# Mutations at the interface of a nanobody with thioredoxin

The surface covered by this nanobody lay around the conserved active-site motif of a Strongyloidea thioredoxin, taking in an exposed tryptophan, neighbouring loops and a short helix. All structures and binding outcomes described here came from computation rather than experiment.

Target sequence: VIVSVIQVINSTSPVVVDFHADWCGPCRTLGPRLEEKVSGRNGAVLMAKINIDQAGELAMDYGVTAVPTVMSFKNGERIGMFTGVISDDEIDDFLDDAVNH

Starting nanobody: QVQLQESGGGLEQPGGSLRLSCATSGVTRPPEAMGWYRQAPGKQRELVATFFLDGRTNYADFVEGRFTISRDNAKNTVYLQMNGLRPEDTAVYYCHAALLNPPLGLVLLYWGQGTQVTVSS

Co-folded model of the target and the binder:
Amino acid sequence: VIVSVIQVINSTSPVVVDFHADWCGPCRTLGPRLEEKVSGRNGAVLMAKINIDQAGELAMDYGVTAVPTVMSFKNGERIGMFTGVISDDEIDDFLDDAVNH
Amino acid sequence: QVQLQESGGGLEQPGGSLRLSCATSGVTRPPEAMGWYRQAPGKQRELVATFFLDGRTNYADFVEGRFTISRDNAKNTVYLQMNGLRPEDTAVYYCHAALLNPPLGLVLLYWGQGTQVTVSS
Repeated sequence: VIVSVIQVINSTSPVVVDFHADWCGPCRTLGPRLEEKVSGRNGAVLMAKINIDQAGELAMDYGVTAVPTVMSFKNGERIGMFTGVISDDEIDDFLDDAVNH
Repeated sequence: QVQLQESGGGLEQPGGSLRLSCATSGVTRPPEAMGWYRQAPGKQRELVATFFLDGRTNYADFVEGRFTISRDNAKNTVYLQMNGLRPEDTAVYYCHAALLNPPLGLVLLYWGQGTQVTVSS
């Protein structure tokens, strides 16, 4: 049973959502780096992955026009967003912003 | 600049056939993926079929072997052959293309305007 993405996005904890596809080369580069950095924050931020081939309407609802797209949320409101593969420092800044607000 | 043009929709009887076409223009490299989604009134848009650059295909379970996706690389066109049509196949069918942009390190997602398929009950 898959927990609703909407329930995850509405979490009071910061959530990072990775919109991706299996055929997306840049997604395969970004995903593991993002996962590693989220894991290293010991639960301060939650992570969800959305495969756009399986949840295309959800991706459209959130305005996703490119992959990878990563969004951060807190209390159901989007805090930030980036597209494409960005640097480790930029990912760290993105995650820190989400954790700190 | 990138444009997707669907055609081939229309009215058909149950058990009938239609062939949808989607031509792409404005592309500088073959799409990583092309395919079809559909949206029936009051329902969410759902994946129907995908044709990948490497020749693999993927179909939604509800297709049940009735539809076939194919691609003509020379014409930059993808086709959906729809056989054994049922009233529940009634929907707007949207062409979809995914284009790699290596300088930007991402894949851009494009949609067509849709073509109506109606299967009488």

Residues are numbered sequentially along each chain, not by an antibody scheme. Mutations were always in the nanobody, and the residues they contacted belonged to the target. Each design was built on and compared with the baseline, the best design up to that point.

## L108W

L108, in CDR3, only grazed target T65 and A66. With tryptophan there, predicted binding was improved, and this design became the baseline. The larger ring rested on A66, which may explain the gain.

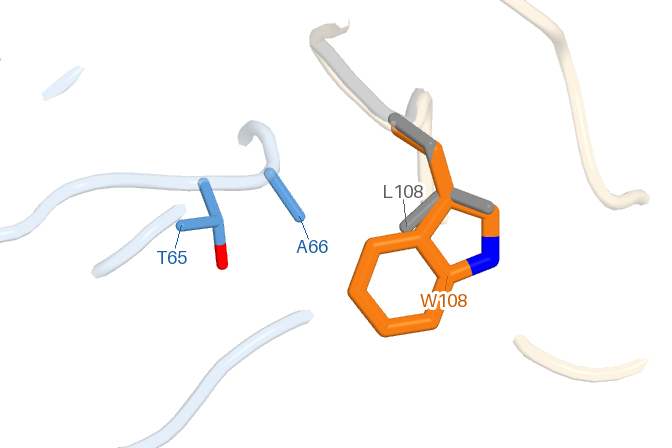
L108W beside target T65 and A66, with the old side chain gray, the new one orange and target residues blue, as in all close-ups. Throughout, dashed lines are the polar contacts of just the one model drawn; some don't hold up in repeat predictions, and the text doesn't count them.

## V107I + L109Q

In CDR3, V107 lay against target W23, C24 and P26, and L109 against I52, T65, A66 and V67. Their backbones hydrogen-bonded to V67 and T65, respectively. The pair caused a large predicted loss. No reliable binding pose emerged, possibly because a polar amide suited the largely nonpolar site of L109 poorly.

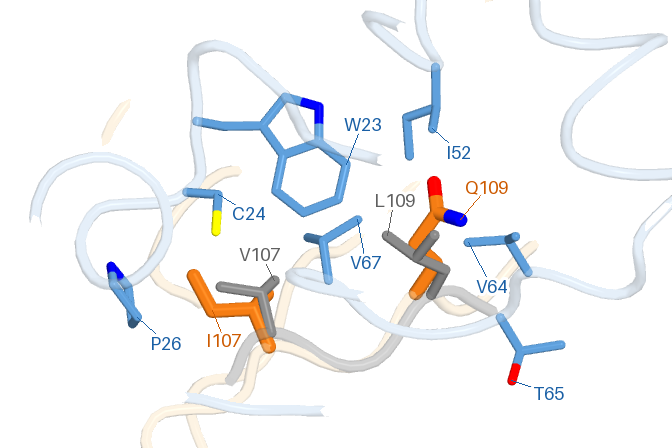
V107I + L109Q with target W23, C24, P26, I52, T65 and V67.

## E32D + A33R + L106Q + V107Y

In CDR1, E32 made no lasting contact and A33 touched target W23. In CDR3, L106 covered A66 and G84, while V107 met W23, C24 and P26. The modelled interaction got stronger, and all four mutations were carried forward.

R33 added a salt bridge to D53, Q106 hydrogen-bonded to T83 and the G84 backbone, and Y107 kept the valine's contacts; D32 remained unengaged. The new polar bonds plausibly outweighed the loss of W108's packing on A66 and framework R45's bond to E57.

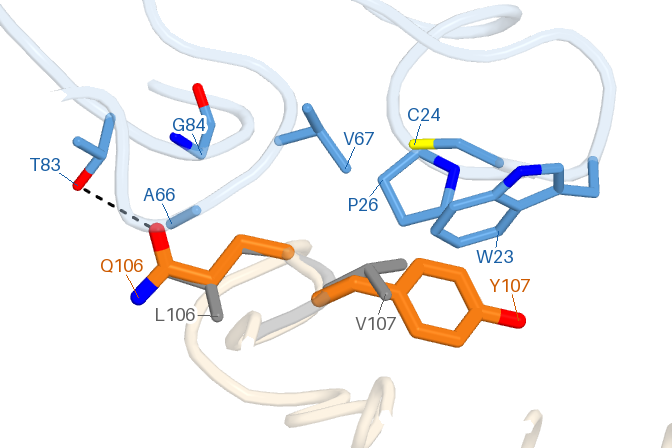
V107Y and L106Q with target W23, C24, P26, T83 and G84.

## R33N + L100Q

R33 contacted target W23 and D53, and L100 of CDR3 leaned on P26. The combination was predicted to be deleterious. N33 scarcely reached W23 and lacked the salt bridge, while Q100 left P26. A new backbone bond from framework L47 to D53 apparently did not compensate.

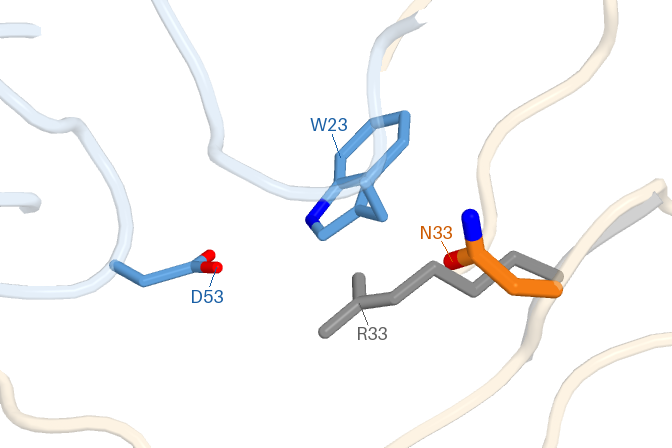
R33N with target W23 and D53.

## Y107H

Y107 sat against target W23, C24 and P26. Histidine sharply reduced predicted binding, and the nanobody could not be placed with confidence. A smaller, more polar ring may have matched this nonpolar patch badly.

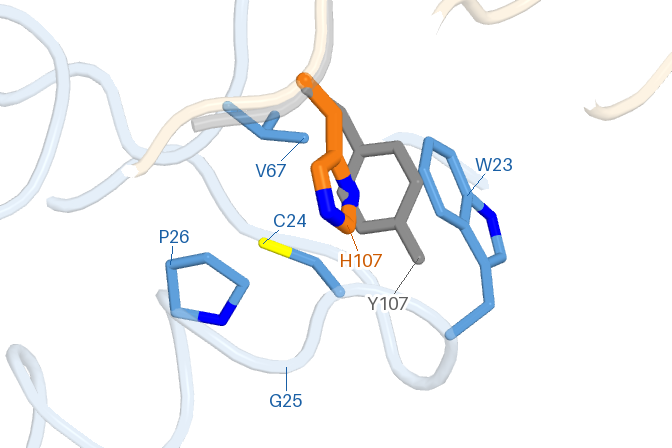
Y107H with target W23, C24, P26 and V67.

## R56P + W108E

R56 in CDR2 had no persistent target contact, and W108 now only brushed T65 and A66. The result was a predicted gain, making this the new baseline. P56 stayed clear of the target and E108 remained marginal, so the contacts did not explain the improvement.

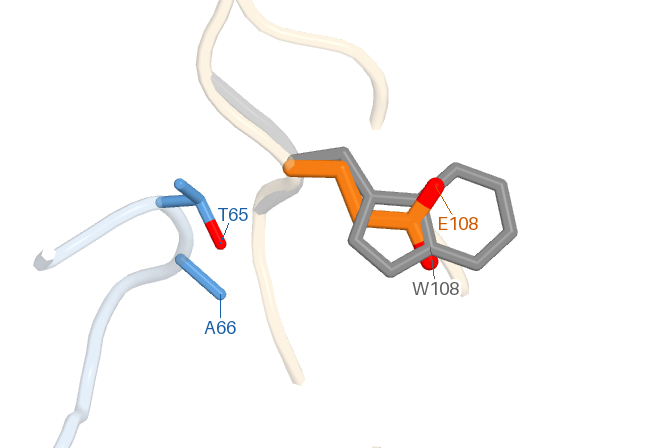
W108E with target T65 and A66.

## F52M + A98I

F52 of CDR2 and A98 of CDR3 both bordered target W23. Replacing them made the modelled interaction much weaker, with no dependable pose. Isoleucine may have crowded the tryptophan, or methionine may have supported it less well than a flat ring.

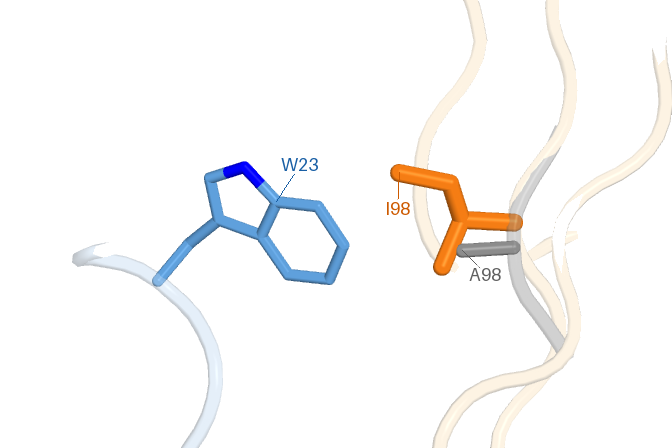
A98I with target W23.

## R33Y + F52Y + A98V + Y107S

All four original residues touched target W23, and Y107 also reached C24 and P26. Predicted binding fell steeply. The model found no convincing complex, perhaps because so much of the tryptophan's surroundings changed at once.

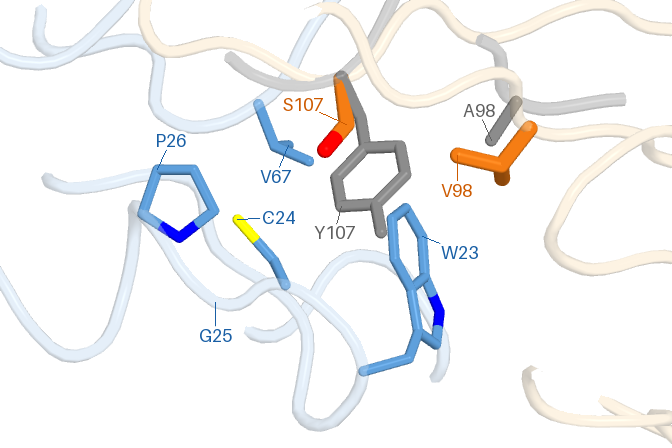
Y107S and A98V with target W23, C24 and P26.

## A98S + G105S + E108L + L109P

Within CDR3, A98 met target W23, G105 bonded to the V85 backbone, E108 skimmed T65 and A66, and L109 contacted W23 and T65 through V67. This set was predicted to be strongly deleterious, and the pose was uncertain. Proline lacks an amide hydrogen and could have disrupted the backbone pairing with T65, although its effect was not isolated.

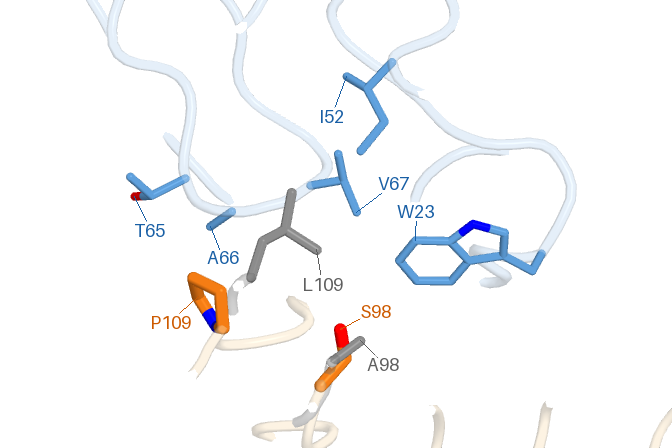
L109P and A98S with target W23, T65, A66 and V67.

## R33L

In this baseline, R33 rested on target W23 without a steady salt bridge. Leucine reduced predicted binding. It still touched W23, and nanobody L109 gained contact with I52, so the loss may have reflected the removal of a positive charge near acidic D53.

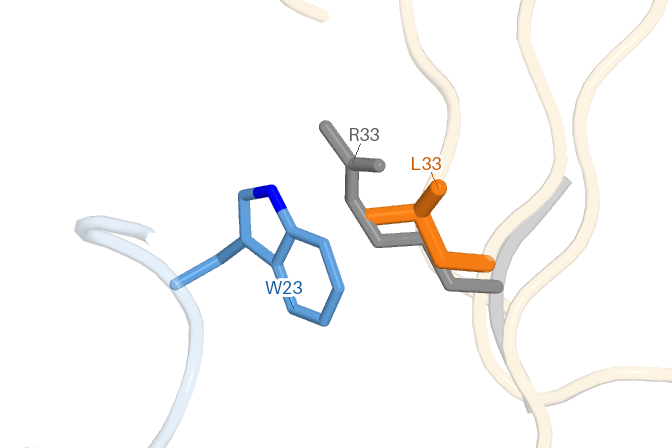
R33L with target W23.

## G105Q

G105 formed a backbone hydrogen bond with target V85. Glutamine was predicted to be roughly neutral and was not adopted. It preserved the bond and added packing on P26 and V85, suggesting room for a side chain but little benefit from this one.

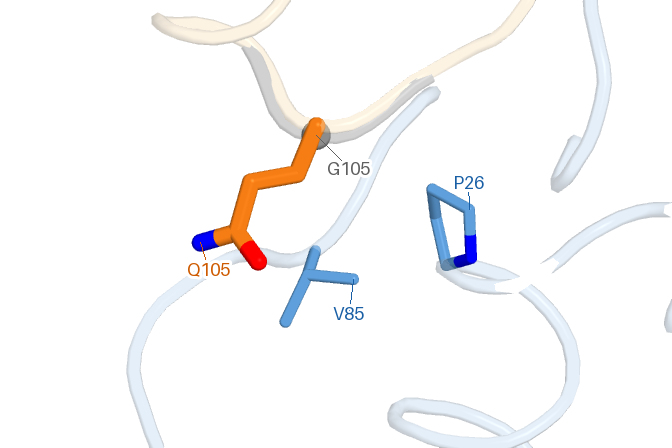
G105Q with target P26 and V85.

## R33L + Q106L + Y107A + E108L

R33 and Y107 flanked target W23, Q106 bonded to T83 and G84, and E108 lay at the margin. A large predicted loss followed. The leucines at 33 and 108 kept similar contacts, but L106 traded hydrogen bonds for packing, A107 lost C24 and P26, and nanobody L104 lost its backbone bond to V85. These losses probably compounded the cost of R33L.

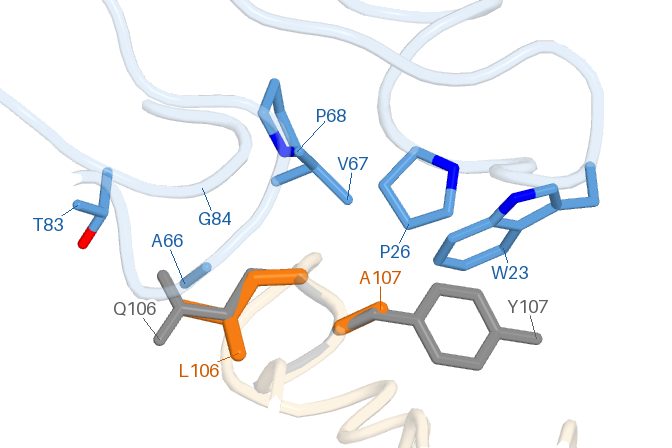
Q106L and Y107A with target W23, P26, A66, T83 and G84.

## E108S

E108 made only glancing contact with target T65 and A66. With serine, predicted binding was essentially unchanged, and the baseline stood. S108 was equally peripheral, though Q106 lost its bond to G84. The negative charge therefore seemed dispensable.

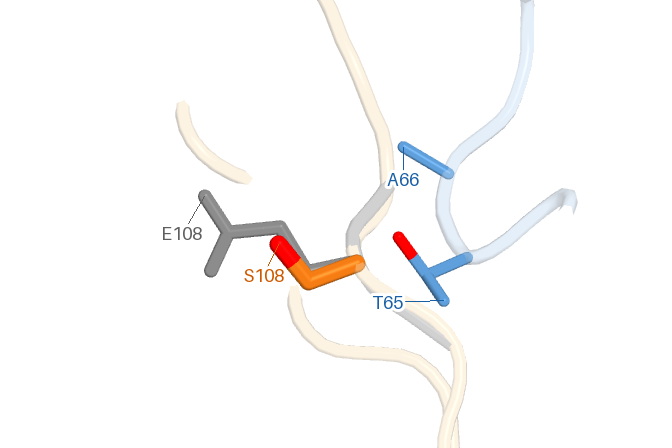
E108S with target T65 and A66.

## L100W + Q106W

L100 by now hardly touched target P26, while Q106 bonded to T83 and G84. The two tryptophans made the modelled interaction weaker. W100 packed against P26, W106 against A66, T83 and G84, and the salt bridge from R33 to D53 returned. However, L104 and G105 lost their backbone bonds to V85 and Y107 left P26, suggesting that the bulk displaced CDR3.

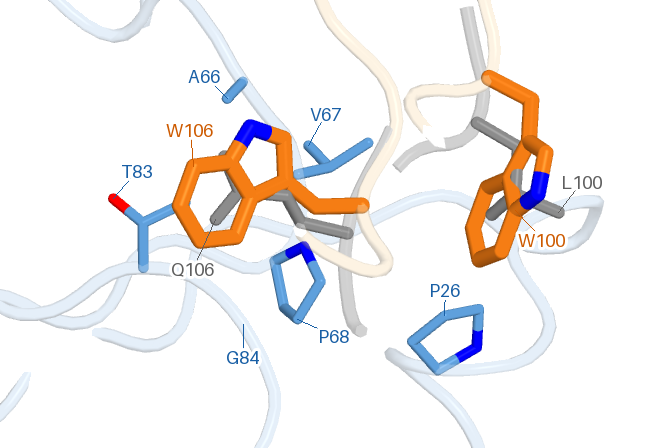
Q106W and L100W with target P26, A66, T83 and G84.

## Y107N

Y107 spanned target W23, C24 and P26 and bonded to the V67 backbone. Asparagine was predicted to be deleterious. It retained W23 and the backbone bond but lost C24 and P26, presumably being too short and polar to cover the patch.

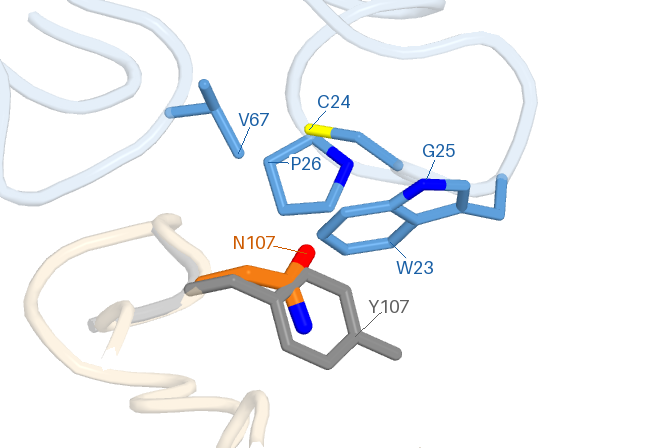
Y107N with target W23, C24, P26 and V67.

## F52N + H96A + L100F + Y107L

F52 and Y107 lay against target W23, while CDR3 residues H96 and L100 lightly brushed W23 and P26, respectively. Predicted binding was reduced. L107 kept the tyrosine's contacts and F100 settled on P26, but N52, A96 and L109 all lost touch with W23. Exposing the tryptophan probably cost more than new bonds to D53 and L58 returned.

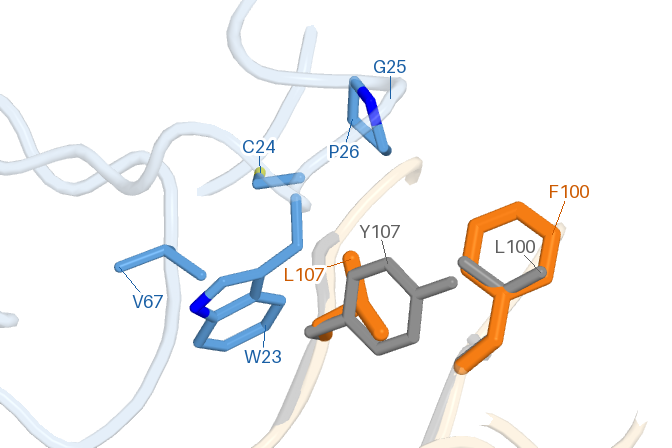
Y107L and L100F with target W23, C24 and P26.

## R33K + L99Q + L100Y + Q106L

R33 touched target W23, L99 of CDR3 had no stable contact, L100 grazed P26, and Q106 bonded to T83 and G84. Together the mutations gave a predicted loss. K33 still met W23, Q99 stayed unengaged and Y100 gained packing on P26. L106 offered only packing, however, and the backbone bonds to V85 disappeared, a plausible cause.

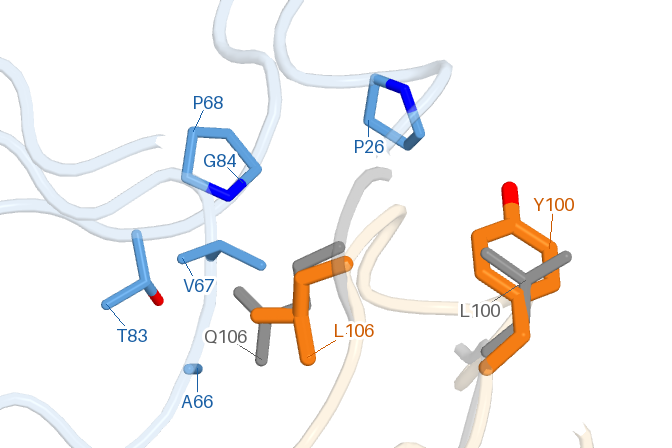
Q106L and L100Y with target P26, A66, T83 and G84.

## E108Y + L109E

E108 was peripheral, whereas L109 nestled among target W23, T65, A66 and V67. The modelled interaction became far weaker, and no trustworthy pose was obtained. Since position 108 had accepted varied residues, a charge in the leucine's nonpolar site was the likelier cause.

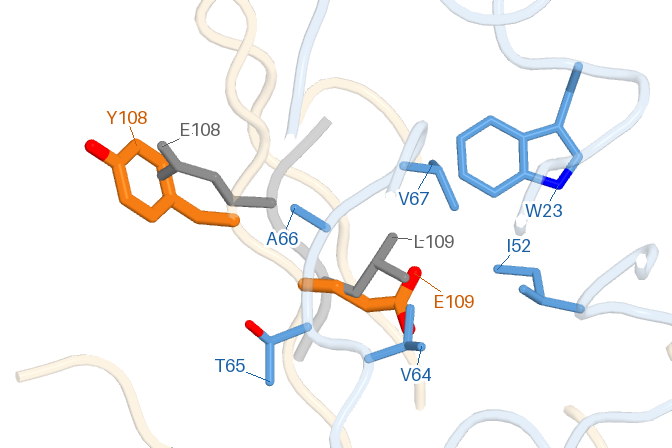
L109E and E108Y, laid onto the baseline pose, with target W23, I52, T65, A66 and V67.

## Q106L + Y107V

Q106 bonded to target T83 and G84, and Y107 covered W23, C24 and P26. Restoring the starting residues reduced predicted binding. V107 touched the same partners, but L106 merely packed on A66 and G84, and L104 lost its bond to V85. This supported a contribution from one or both of L106Q and V107Y to the earlier gain.

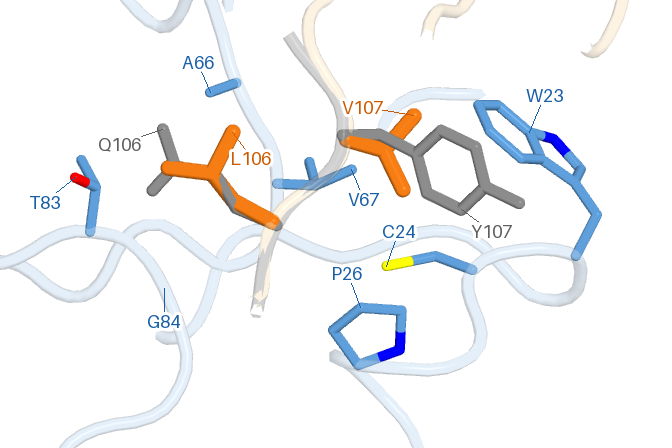
Y107V and Q106L with target W23, C24, P26, A66 and G84.

## The final design and the preferences of the target

The best design was the baseline established by R56P + W108E. Relative to the start it carried E32D + A33R + R56P + L106Q + V107Y + L108E, with much improved predicted binding and a confidently modelled interface.

Final nanobody: QVQLQESGGGLEQPGGSLRLSCATSGVTRPPDRMGWYRQAPGKQRELVATFFLDGPTNYADFVEGRFTISRDNAKNTVYLQMNGLRPEDTAVYYCHAALLNPPLGQYELYWGQGTQVTVSS

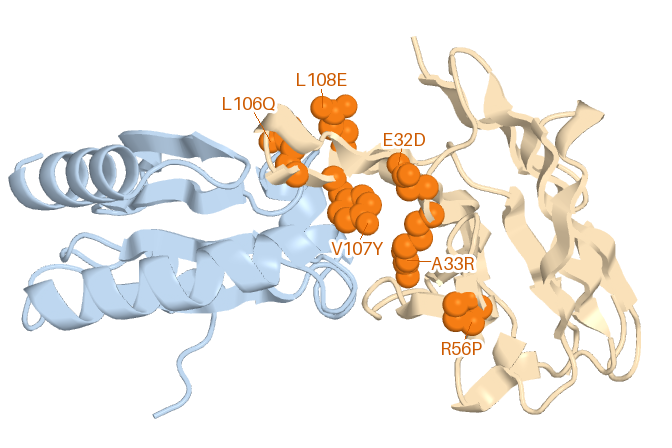
The final complex, with the target pale blue, the nanobody pale orange and side chains that differ from the start as orange spheres.

The predictions favored a CDR3 whose backbone paired with the target, with nanobody positions 104 and 105 bonded to V85, 107 to V67 and 109 to T65. They also favored enclosing target W23 with arginine at 33, an aromatic F52 and a small A98. Unmutated framework residues Y37, Q39, Q44 and R45 completed the interface at target D53, E57 and M60.

Tyrosine was preferred at 107, covering the nonpolar active-site patch, while leucine suited 109 and hydrogen-bonding glutamine suited 106. Position 108 was permissive, and 105 tolerated glutamine. The predictions argued against histidine or small polar residues at 107 and leucine at 33. From combined mutations only, they also disfavored polar residues or proline at 109, larger residues at 98, aromatics at 100 and hydrophobic residues at 106, where added packing repeatedly came with lost backbone bonds to V85.